# A nanobody against a Muscinae MD-2-related lipid-recognition protein

The target was an MD-2-related lipid-recognition domain-containing protein from Muscinae.

Target sequence: MFVNASWTDNRPDFIVNMTFSDQGSIYSETTVVREIAFPIAKFLITQKELGAKPLTLYNISARLCDISAVFNKVPLIKQAYLAATKQSNLSFDCPLKPGFYTMRNLKISSRNPVWGIMNRPKVSYTIMGGMYEEVIGKSNITLTTYAFTMKVIKKTCRD

Starting nanobody, numbered sequentially rather than by an antibody scheme: QVQLVETGGGLVQAGGSLRLSCAASGNIASFNRFGWYRQAPGKQRELVAAINSGGSTKYADSVQGRFTISRDNAKNAVYLQMNSLTPEDTAVYFCNAERLNEGSIGTYDQYWGQGTQVTVSS

The predicted pose of the binder on its target:
């Protein structure tokens, strides 16, 4: 269940459209108009339990071409990332070449192998991040940002 | 453990050329990115050229077209070819390397050389 989903882009050079489904999947389309030589990917995942301080689970900042090595070391994300890449036209390269890229059916879901953490009521997860272009001698250019909160929901059975 | 050593600095007349070399104690293929930085007196250290593991390069506007960063895996070295030098290029030049941290997910270790002086006389 997605709450407070938002995203930005940097038109006309970097165009992003995102869809957050009621079924817990994310779809995105990205149009890259010019080559991005040094793309930086960032995401921050925090856990919030009612009555407790937010807990940072992951705070990742890496070049796009290094991101697959990073995700392979994060069991919480690895299965979702691998499933999404099979249904998607994604590029994890430096440079990021002009093109039209899609991410289909990314599920940040209750199928996470860290069952004990995900199976607690009144816990939410906030994912914040983006992609940036490193520019020598200047501040980085923001290409896209995203933020959303998801809640682990007990259905008729435990996930 | 990782050591970076710059060589090739010195005094050169304006319009001249120099080639800086950065030798690493480990295999340069293990690093995700190399960079050359420079620091002139009274100025902040600035990145002038970078090369990532995929071979993509980027240059500061002030050196674009004059400087070329390259790497040679067989010689285990990274180079900065500097042509058409001007007095404004006078600085200490530093080699920098980045490598994904094995223990801390999503971070890079940074490695720096001691620097080599480049002086361009008019």
């Amino acid at each position: 269940m997605f709450v407070n989903a938002s995203w930005t882009d940097n038109r006309p050079d970097f165009i992003v459209n995102m869809t957050f489904s009621d079924q817990g999947s994310i779809y995105s389309e990205t149009t890259v108009v010019r080559e991005i030589a040094f793309p930086i990917a960032k995401f921050l995942i925090t856990q919030k339990e009612l009555g407790a301080k937010p807990l940072t689970l992951y705070n990742i900042s890496a070049r796009l071409c290094d991101i697959s090595a990073v995700f392979n070391k994060v069991p919480l994300i690895k299965q979702a990332y691998l499933a999404a890449t099979k249904q998607s036209n994604l590029s994890f390269d430096c440079p990021l070449k002009p093109g039209f890229y899609t991410m289909r059916n990314l599920k940040i879901s209750s199928r996470n192998p860290v069952w004990g953490i995900m199976n607690r009521p009144k816990v939410s997860y906030t994912i914040m991040g983006g992609m940036y272009e490193e520019v020598i001698g200047k501040s980085n250019i923001t290409l896209t940002t995203y933020a959303f909160t998801m809640k682990v929901i007990k259905k008729t059975c435990r996930d | 453990q990782v050591q970076l050593v710059e060589t090739g600095g010195g005094l050169v007349q304006a319009g001249g050329s120099l080639r800086l070399s950065c030798a690493a104690s480990g295999n340069i293929a293990s690093f995700n990115r190399f960079g050359w930085y420079r620091q002139a007196p009274g100025k902040q250290r600035e990145l002038v050229a970078a090369i990532n593991s995929g071979g993509s390069t980027k240059y500061a506007d002030s050196v674009q077209g004059r400087f070329t960063i390259s790497r040679d895996n067989a010689k285990n070295a990274v180079y900065l070819q500097m042509n058409s030098l001007t007095p404004e290029d006078t600085a200490v030049y530093f080699c920098n390397a980045e490598r994904l941290n094995e223990g801390s997910i999503g971070t890079y270790d940074q490695y720096w050389g001691q620097g080599t002086q480049v002086t361009v006389s008019s």

Every structure and outcome described here was a computed prediction, not a laboratory measurement.

## CDR3 and the target strand

The first step changed binder Gly106, in CDR3, to Leu. The glycine made a backbone-to-backbone hydrogen bond with Ser61 on a target strand. With this mutation, the binder ranked below the running best, then the starting design, in predicted binding. Leu106 kept the bond and leaned on target Ile60 and Val70, but binder Ile105 lost its packing with target Lys73. The bulky side chain may have displaced its neighbour, and it was not kept.

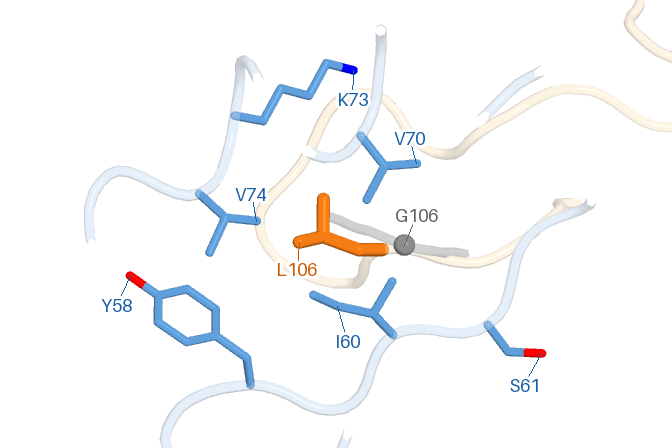
Binder Gly106 to Leu near target Ile60, Ser61, Val70 and Lys73, with the old residue gray, the new one orange and target residues blue. In every panel, a dashed line is a polar contact in that particular model; the text counts only contacts that most of the models share.

The next step combined binder Gly106 to Lys with Tyr108 to Glu. The glycine bonded to target Ser61, while the tyrosine, also in CDR3, lay against target Ala62 and Asp66 and hydrogen-bonded to Asp66 and the Arg63 backbone. On evaluation, this binder was predicted to bind far more weakly than the running best. No reliable complex emerged. A carboxylate beside target Asp66 could have been repelled, but the two mutations' effects could not be separated.

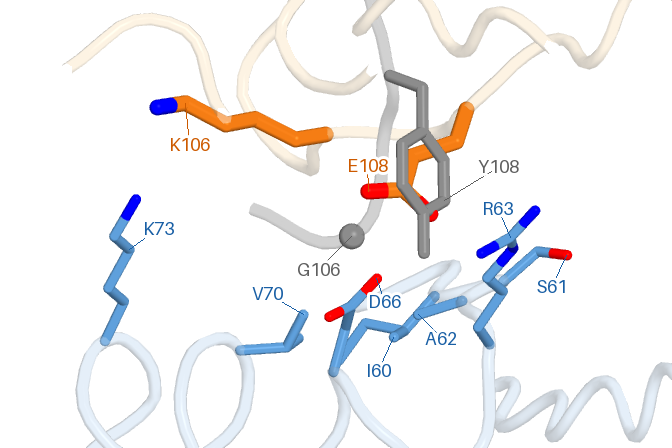
Binder Gly106 to Lys and Tyr108 to Glu, with target Ser61, Ala62, Arg63 and Asp66.

Binder Tyr59, a CDR2 residue that only grazed target Ile136, was changed to Phe. The computed verdict on binding was neutral, and the tyrosine stayed. Phe59 was just as peripheral, although binder Arg33 gained contact with target Phe38. The hydroxyl at this position apparently contributed little.

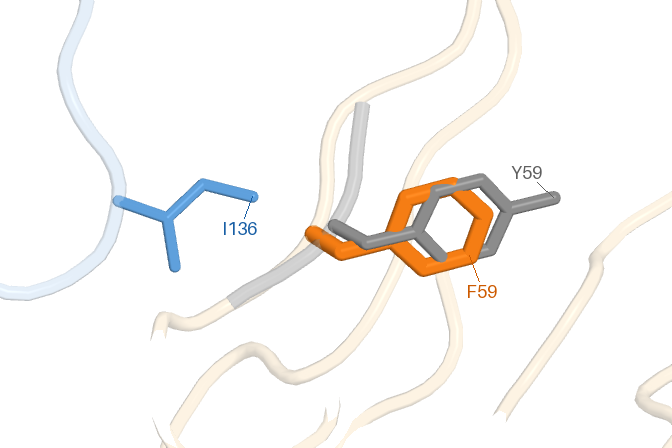
Binder Tyr59 to Phe beside target Ile136.

Binder Gly106, the backbone partner of target Ser61, was then changed to Ala. Relative to the running best, this seemed to leave predicted complex formation unaffected, and it was not adopted. Ala106 made backbone hydrogen bonds with target Asn59 and Ser61 and touched Ile60 and Val70. Target Lys73 lost its packing with binder Ile105 and gained some with Glu102. A methyl group seemed easier to accommodate than leucine's side chain, but the added contacts brought no net benefit.

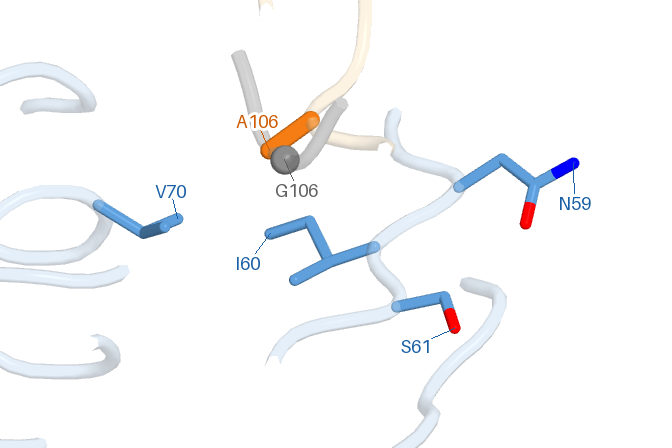
Binder Gly106 to Ala with target Asn59, Ile60, Ser61 and Val70.

Binder Leu100 to Ile was paired with Tyr108 to Ala. The CDR3 leucine rested on target Asp66 and Val70, and the tyrosine engaged target Ala62, Arg63 and Asp66. From what the model said, the pair likely diminished binding greatly. The binder could not be placed with confidence. Losing the tyrosine's ring and hydrogen bonds was a plausible cause, though altered branching at position 100 might also have mattered.

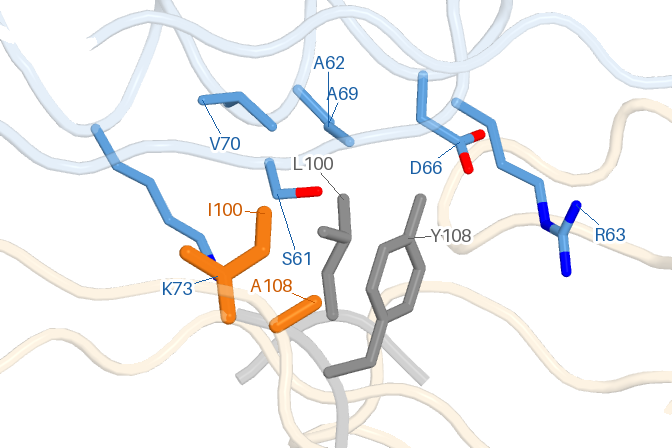
Binder Leu100 to Ile and Tyr108 to Ala, with target Ala62, Arg63, Asp66 and Val70.

## Polar residues across the binding loops

Binder Tyr59 to Pro came together with Glu102 to Lys. The tyrosine brushed target Ile136, and the CDR3 glutamate formed a salt bridge with target Lys73. By the model's reckoning, the variant was about as good a binder as the running best, which stayed unchanged. Pro59 and Lys102 only skimmed those same partners. The salt bridge thus appeared dispensable, perhaps because ion pairs exposed to water often contribute little.

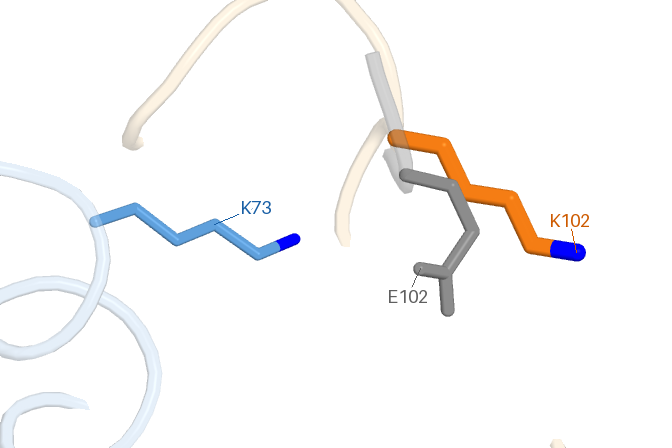
Binder Glu102 to Lys beside target Lys73.

Binder Arg33, in CDR1, was changed to Glu. The arginine formed a salt bridge with target Glu134 and lay against target Arg63 despite their like charges. With this mutation, the binder fell far below the running best in predicted binding. No dependable pose remained. The reversal probably turned attraction to Glu134 into repulsion, which any pairing with Arg63 failed to offset.

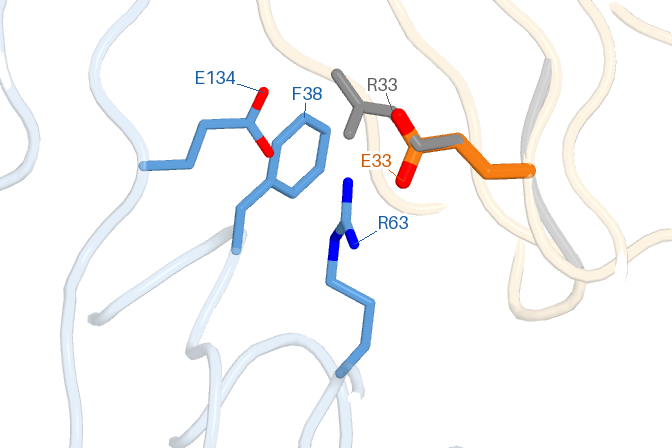
Binder Arg33 to Glu, laid onto the earlier pose, with target Phe38, Arg63 and Glu134.

Binder Ser56 to Asp altered a CDR2 residue in light contact with target Ala37, Phe38, Cys94 and Pro95. Once evaluated, this binder was expected to bind more weakly than the running best. Its position on the target was uncertain. Those largely nonpolar neighbours may have offered a carboxylate nothing in exchange for the water it would shed.

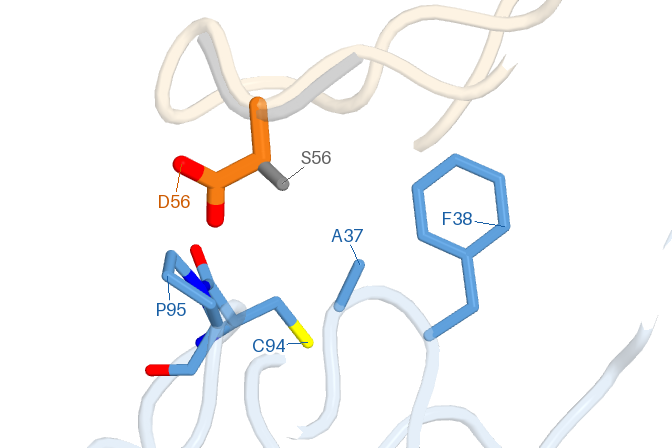
Binder Ser56 to Asp, overlaid on the earlier pose, with target Ala37, Phe38, Cys94 and Pro95.

Binder Ser53 to Gly accompanied Tyr108 to Ile. The CDR2 serine just reached target Asp66, while the tyrosine hydrogen-bonded to that residue and to the Arg63 backbone. The computed verdict on binding was strongly unfavorable. No convincing arrangement of the two proteins was found. Isoleucine's lack of a hydroxyl may have been responsible, although a more flexible CDR2 could have contributed.

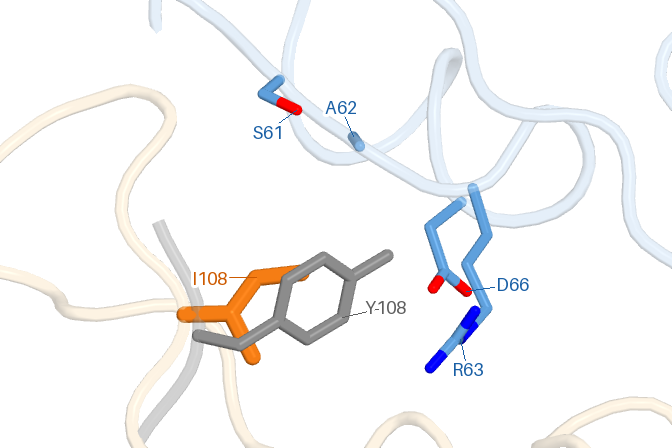
Binder Tyr108 to Ile with target Ser61, Ala62, Arg63 and Asp66.

Binder Asn101, a CDR3 residue with no consistent target contact, was changed to Glu. Relative to the running best, this seemed to disfavor predicted complex formation sharply. The model settled on no clear complex, and direct contacts did not explain the loss. An effect on loop shape or overall charge was possible.

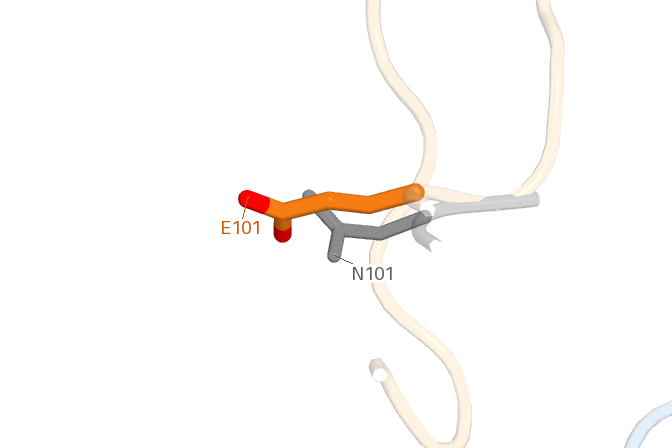
Binder Asn101 to Glu, with no target residue near enough to be drawn.

Binder Asn32 to His was tried with Tyr108 to Val. The CDR1 asparagine and the tyrosine each lay against target Asp66 and hydrogen-bonded to it. From what the model said, the two mutations likely weakened binding severely. The pose became unreliable, perhaps because Asp66 lost two partners at once. Neither mutation's share could be determined.

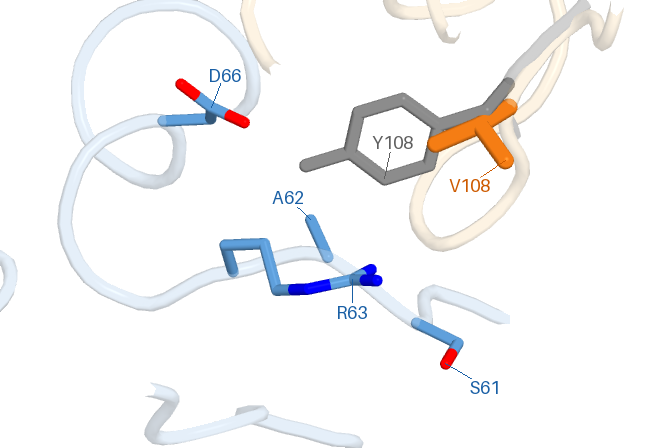
Binder Tyr108 to Val, superimposed on the earlier pose, with target Ser61, Ala62, Arg63 and Asp66.

## Around target Phe38 and Asp66

Binder Lys58, a CDR2 residue resting on target Phe38 and Ile136, was changed to Met. By the model's reckoning, this variant was a far stronger binder than the running best, and it took that place. Met58 retained both contacts and also packed against target Glu134. Methionine probably suited the nonpolar patch because it offered a long, flexible side chain without a charge that needed water.

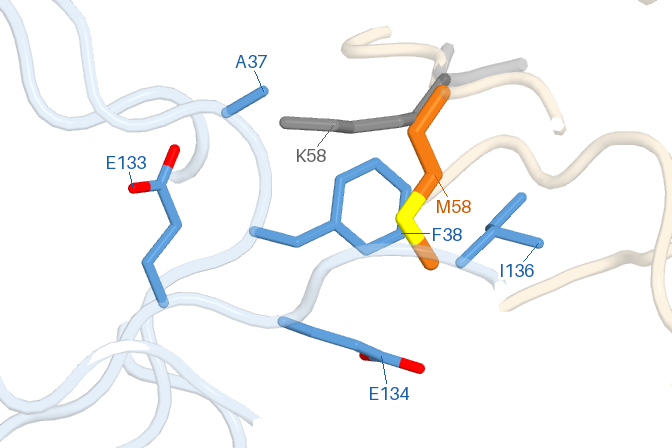
Binder Lys58 to Met with target Phe38, Glu134 and Ile136.

With Met58 in place, binder Tyr108 alone was changed to Phe. The tyrosine still touched target Ala62 and bonded to Asp66 and the Arg63 backbone. With this mutation, the binder ranked far below the running best in modelled binding. It no longer adopted a well-defined pose. Since only the hydroxyl had been removed, its hydrogen bonds appeared central to recognition, consistent with the earlier double mutations that replaced this tyrosine.

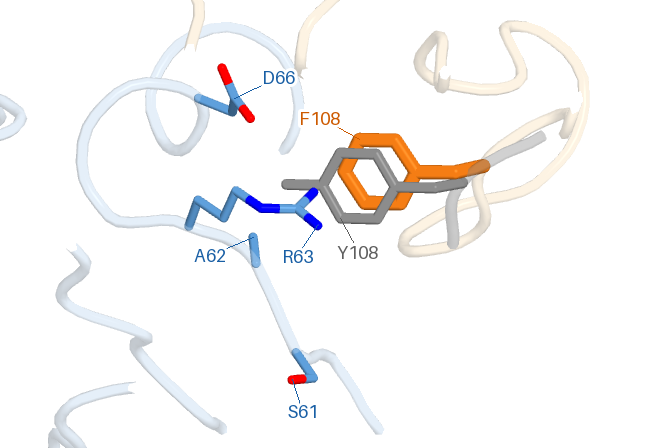
Binder Tyr108 to Phe with target Ser61, Ala62, Arg63 and Asp66.

The next step joined binder Asn101 to Ile with Gly106 to Ser. In the running best, the asparagine now grazed target Lys73, and the glycine sat loosely by target Ile60, Ser61 and Val70. On evaluation, this binder was predicted to bind more strongly, and both mutations joined Met58 in the running best. Ile101 made no lasting contact, and Ser106 only brushed Ser61. Elsewhere, binder Ile105 gained packing with target Ile67, and binder Tyr108 with target Arg63. Binder Asn32 lost its hydrogen bond to target Asp66, while binder Ala50 and Leu100 eased away from target Phe38 and Val70, respectively. A resettling of CDR3 may have helped, but neither mutation could be credited alone.

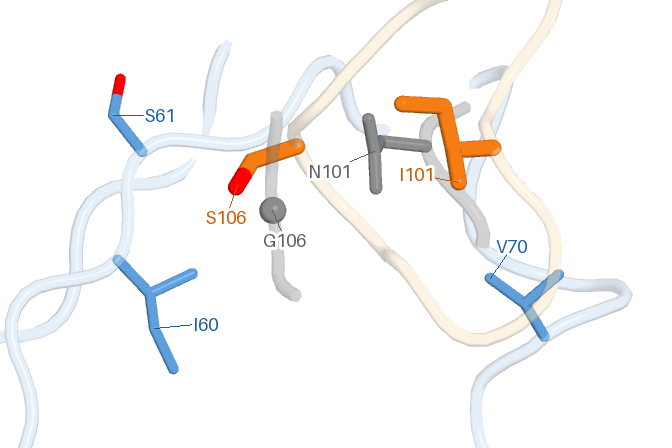
Binder Gly106 to Ser and Asn101 to Ile, with target Ile60, Ser61 and Val70.

Binder Tyr59 to Asn was combined with Leu100 to Phe. The tyrosine skimmed target Ile136, and the leucine rested on target Asp66. The computed verdict on binding was heavily unfavorable. Asn59 stayed peripheral, while Phe100 reached both Asp66 and Val70. Binder Asn32 and Tyr108 regained hydrogen bonds, but binder Ser56 lost its packing with target Phe38, as did Ile105 with target Ile67. The larger ring may have disturbed the fit, though a cost at position 59 could not be excluded.

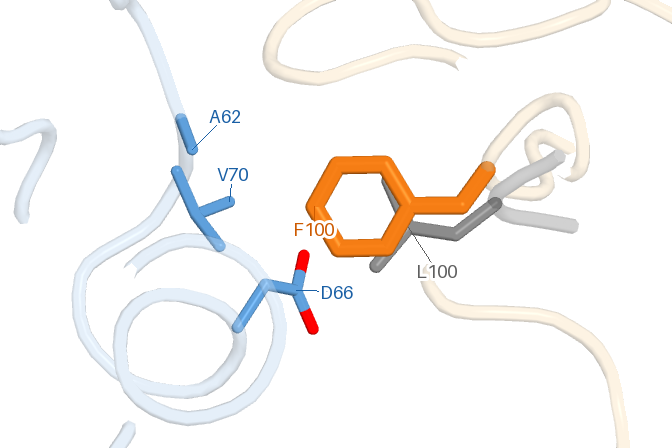
Binder Leu100 to Phe with target Ala62, Asp66 and Val70.

Binder Arg33 to Phe came with Ala50 to Asp. The arginine lay against target Phe38 and Arg63 and paired with Glu134, while the CDR2 alanine lightly touched target Phe38 and Ile136. Relative to the running best, the pair seemed to disfavor modelled complex formation strongly. No trustworthy pose was obtained. Removing the salt bridge and placing a charge beside the nonpolar patch were both plausible causes.

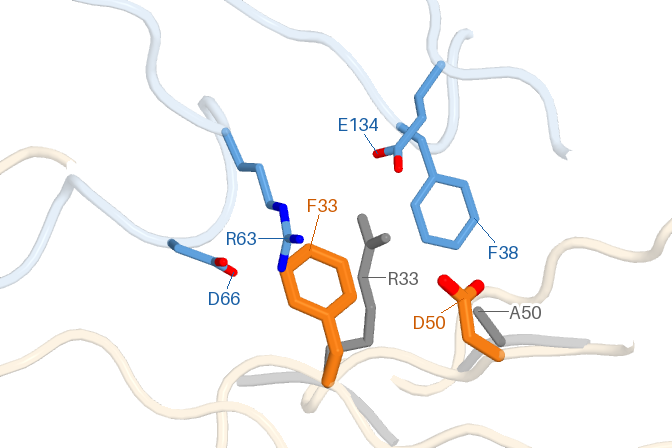
Binder Arg33 to Phe and Ala50 to Asp, laid onto the earlier pose, with target Phe38, Arg63, Asp66 and Glu134.

## The tip of CDR3

Binder Ser104, in slight contact with target Val70, was changed to His. From what the model said, this likely diminished binding. The pose shifted, with His104 lying against target Tyr58, and both it and binder Ser106 making backbone hydrogen bonds to target Asn59. Binder Ile105 lost its packing with target Ile60 and Ile67, as did Ser56 with target Phe38. The new contacts apparently came at the expense of more useful ones.

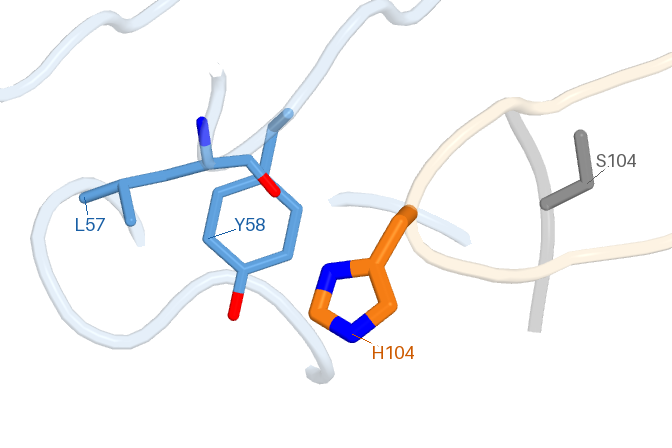
Binder Ser104 to His, with the old binder laid onto the new pose, beside target Leu57 and Tyr58.

Binder Ile105, which nestled against target Ile60, Ile67 and Ile77, was changed to Phe. By the model's reckoning, the variant was about as good a binder as the running best, and the isoleucine stayed. Phe105 touched target Ile60 and Val70, while binder Leu100 lost its packing with target Asp66. One set of hydrophobic contacts seemed to substitute for another.

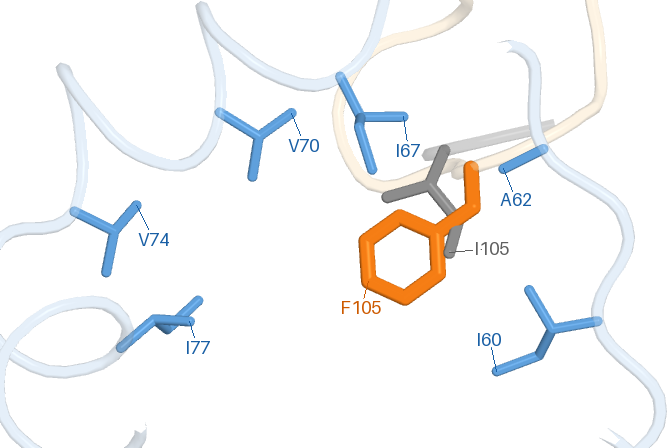
Binder Ile105 to Phe with target Ile60, Ile67, Val70 and Ile77.

## The interface as a whole

The overall best design carried Lys58 to Met, Asn101 to Ile and Gly106 to Ser. It ranked far above the starting nanobody in predicted binding, with a confidently modelled interface.

Final sequence: QVQLVETGGGLVQAGGSLRLSCAASGNIASFNRFGWYRQAPGKQRELVAAINSGGSTMYADSVQGRFTISRDNAKNAVYLQMNSLTPEDTAVYFCNAERLIEGSISTYDQYWGQGTQVTVSS

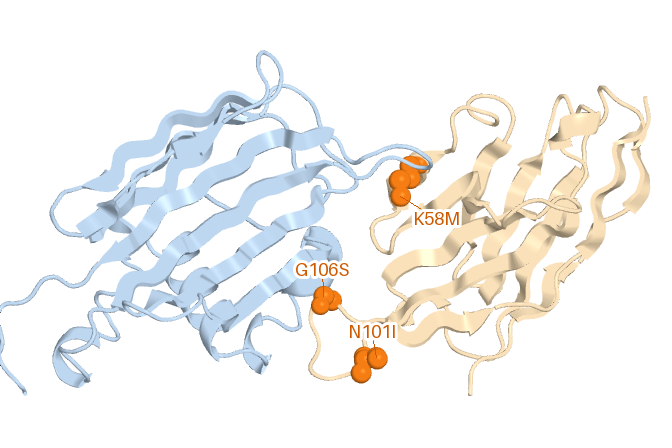
The final complex, with the target pale blue, the binder pale orange and the side chains that differ from the start as orange spheres.

The predictions favored a binder that met target Asp66 and Arg63 with Tyr108, hydroxyl included. They also favored arginine at binder position 33, paired with target Glu134. Further salt bridges linked binder Glu98 and Asp61 to target Arg63 and Lys138, respectively, though neither was tested. Two nonpolar patches completed the site: target Phe38 and Ile136 preferred methionine to lysine at binder position 58, and the surface around target Ile60 accepted isoleucine or phenylalanine at 105. Position 106 suited a small residue, with serine favored in combination with Ile101.

The predictions argued against replacing binder Tyr108, against acidic residues at 33, 56 and 101, and against histidine at 104 or leucine at 106. Aspartate at 50 and phenylalanine at 100 were suspect, but appeared only in double mutations. Extra contacts along the target strand were not enough to improve predicted binding.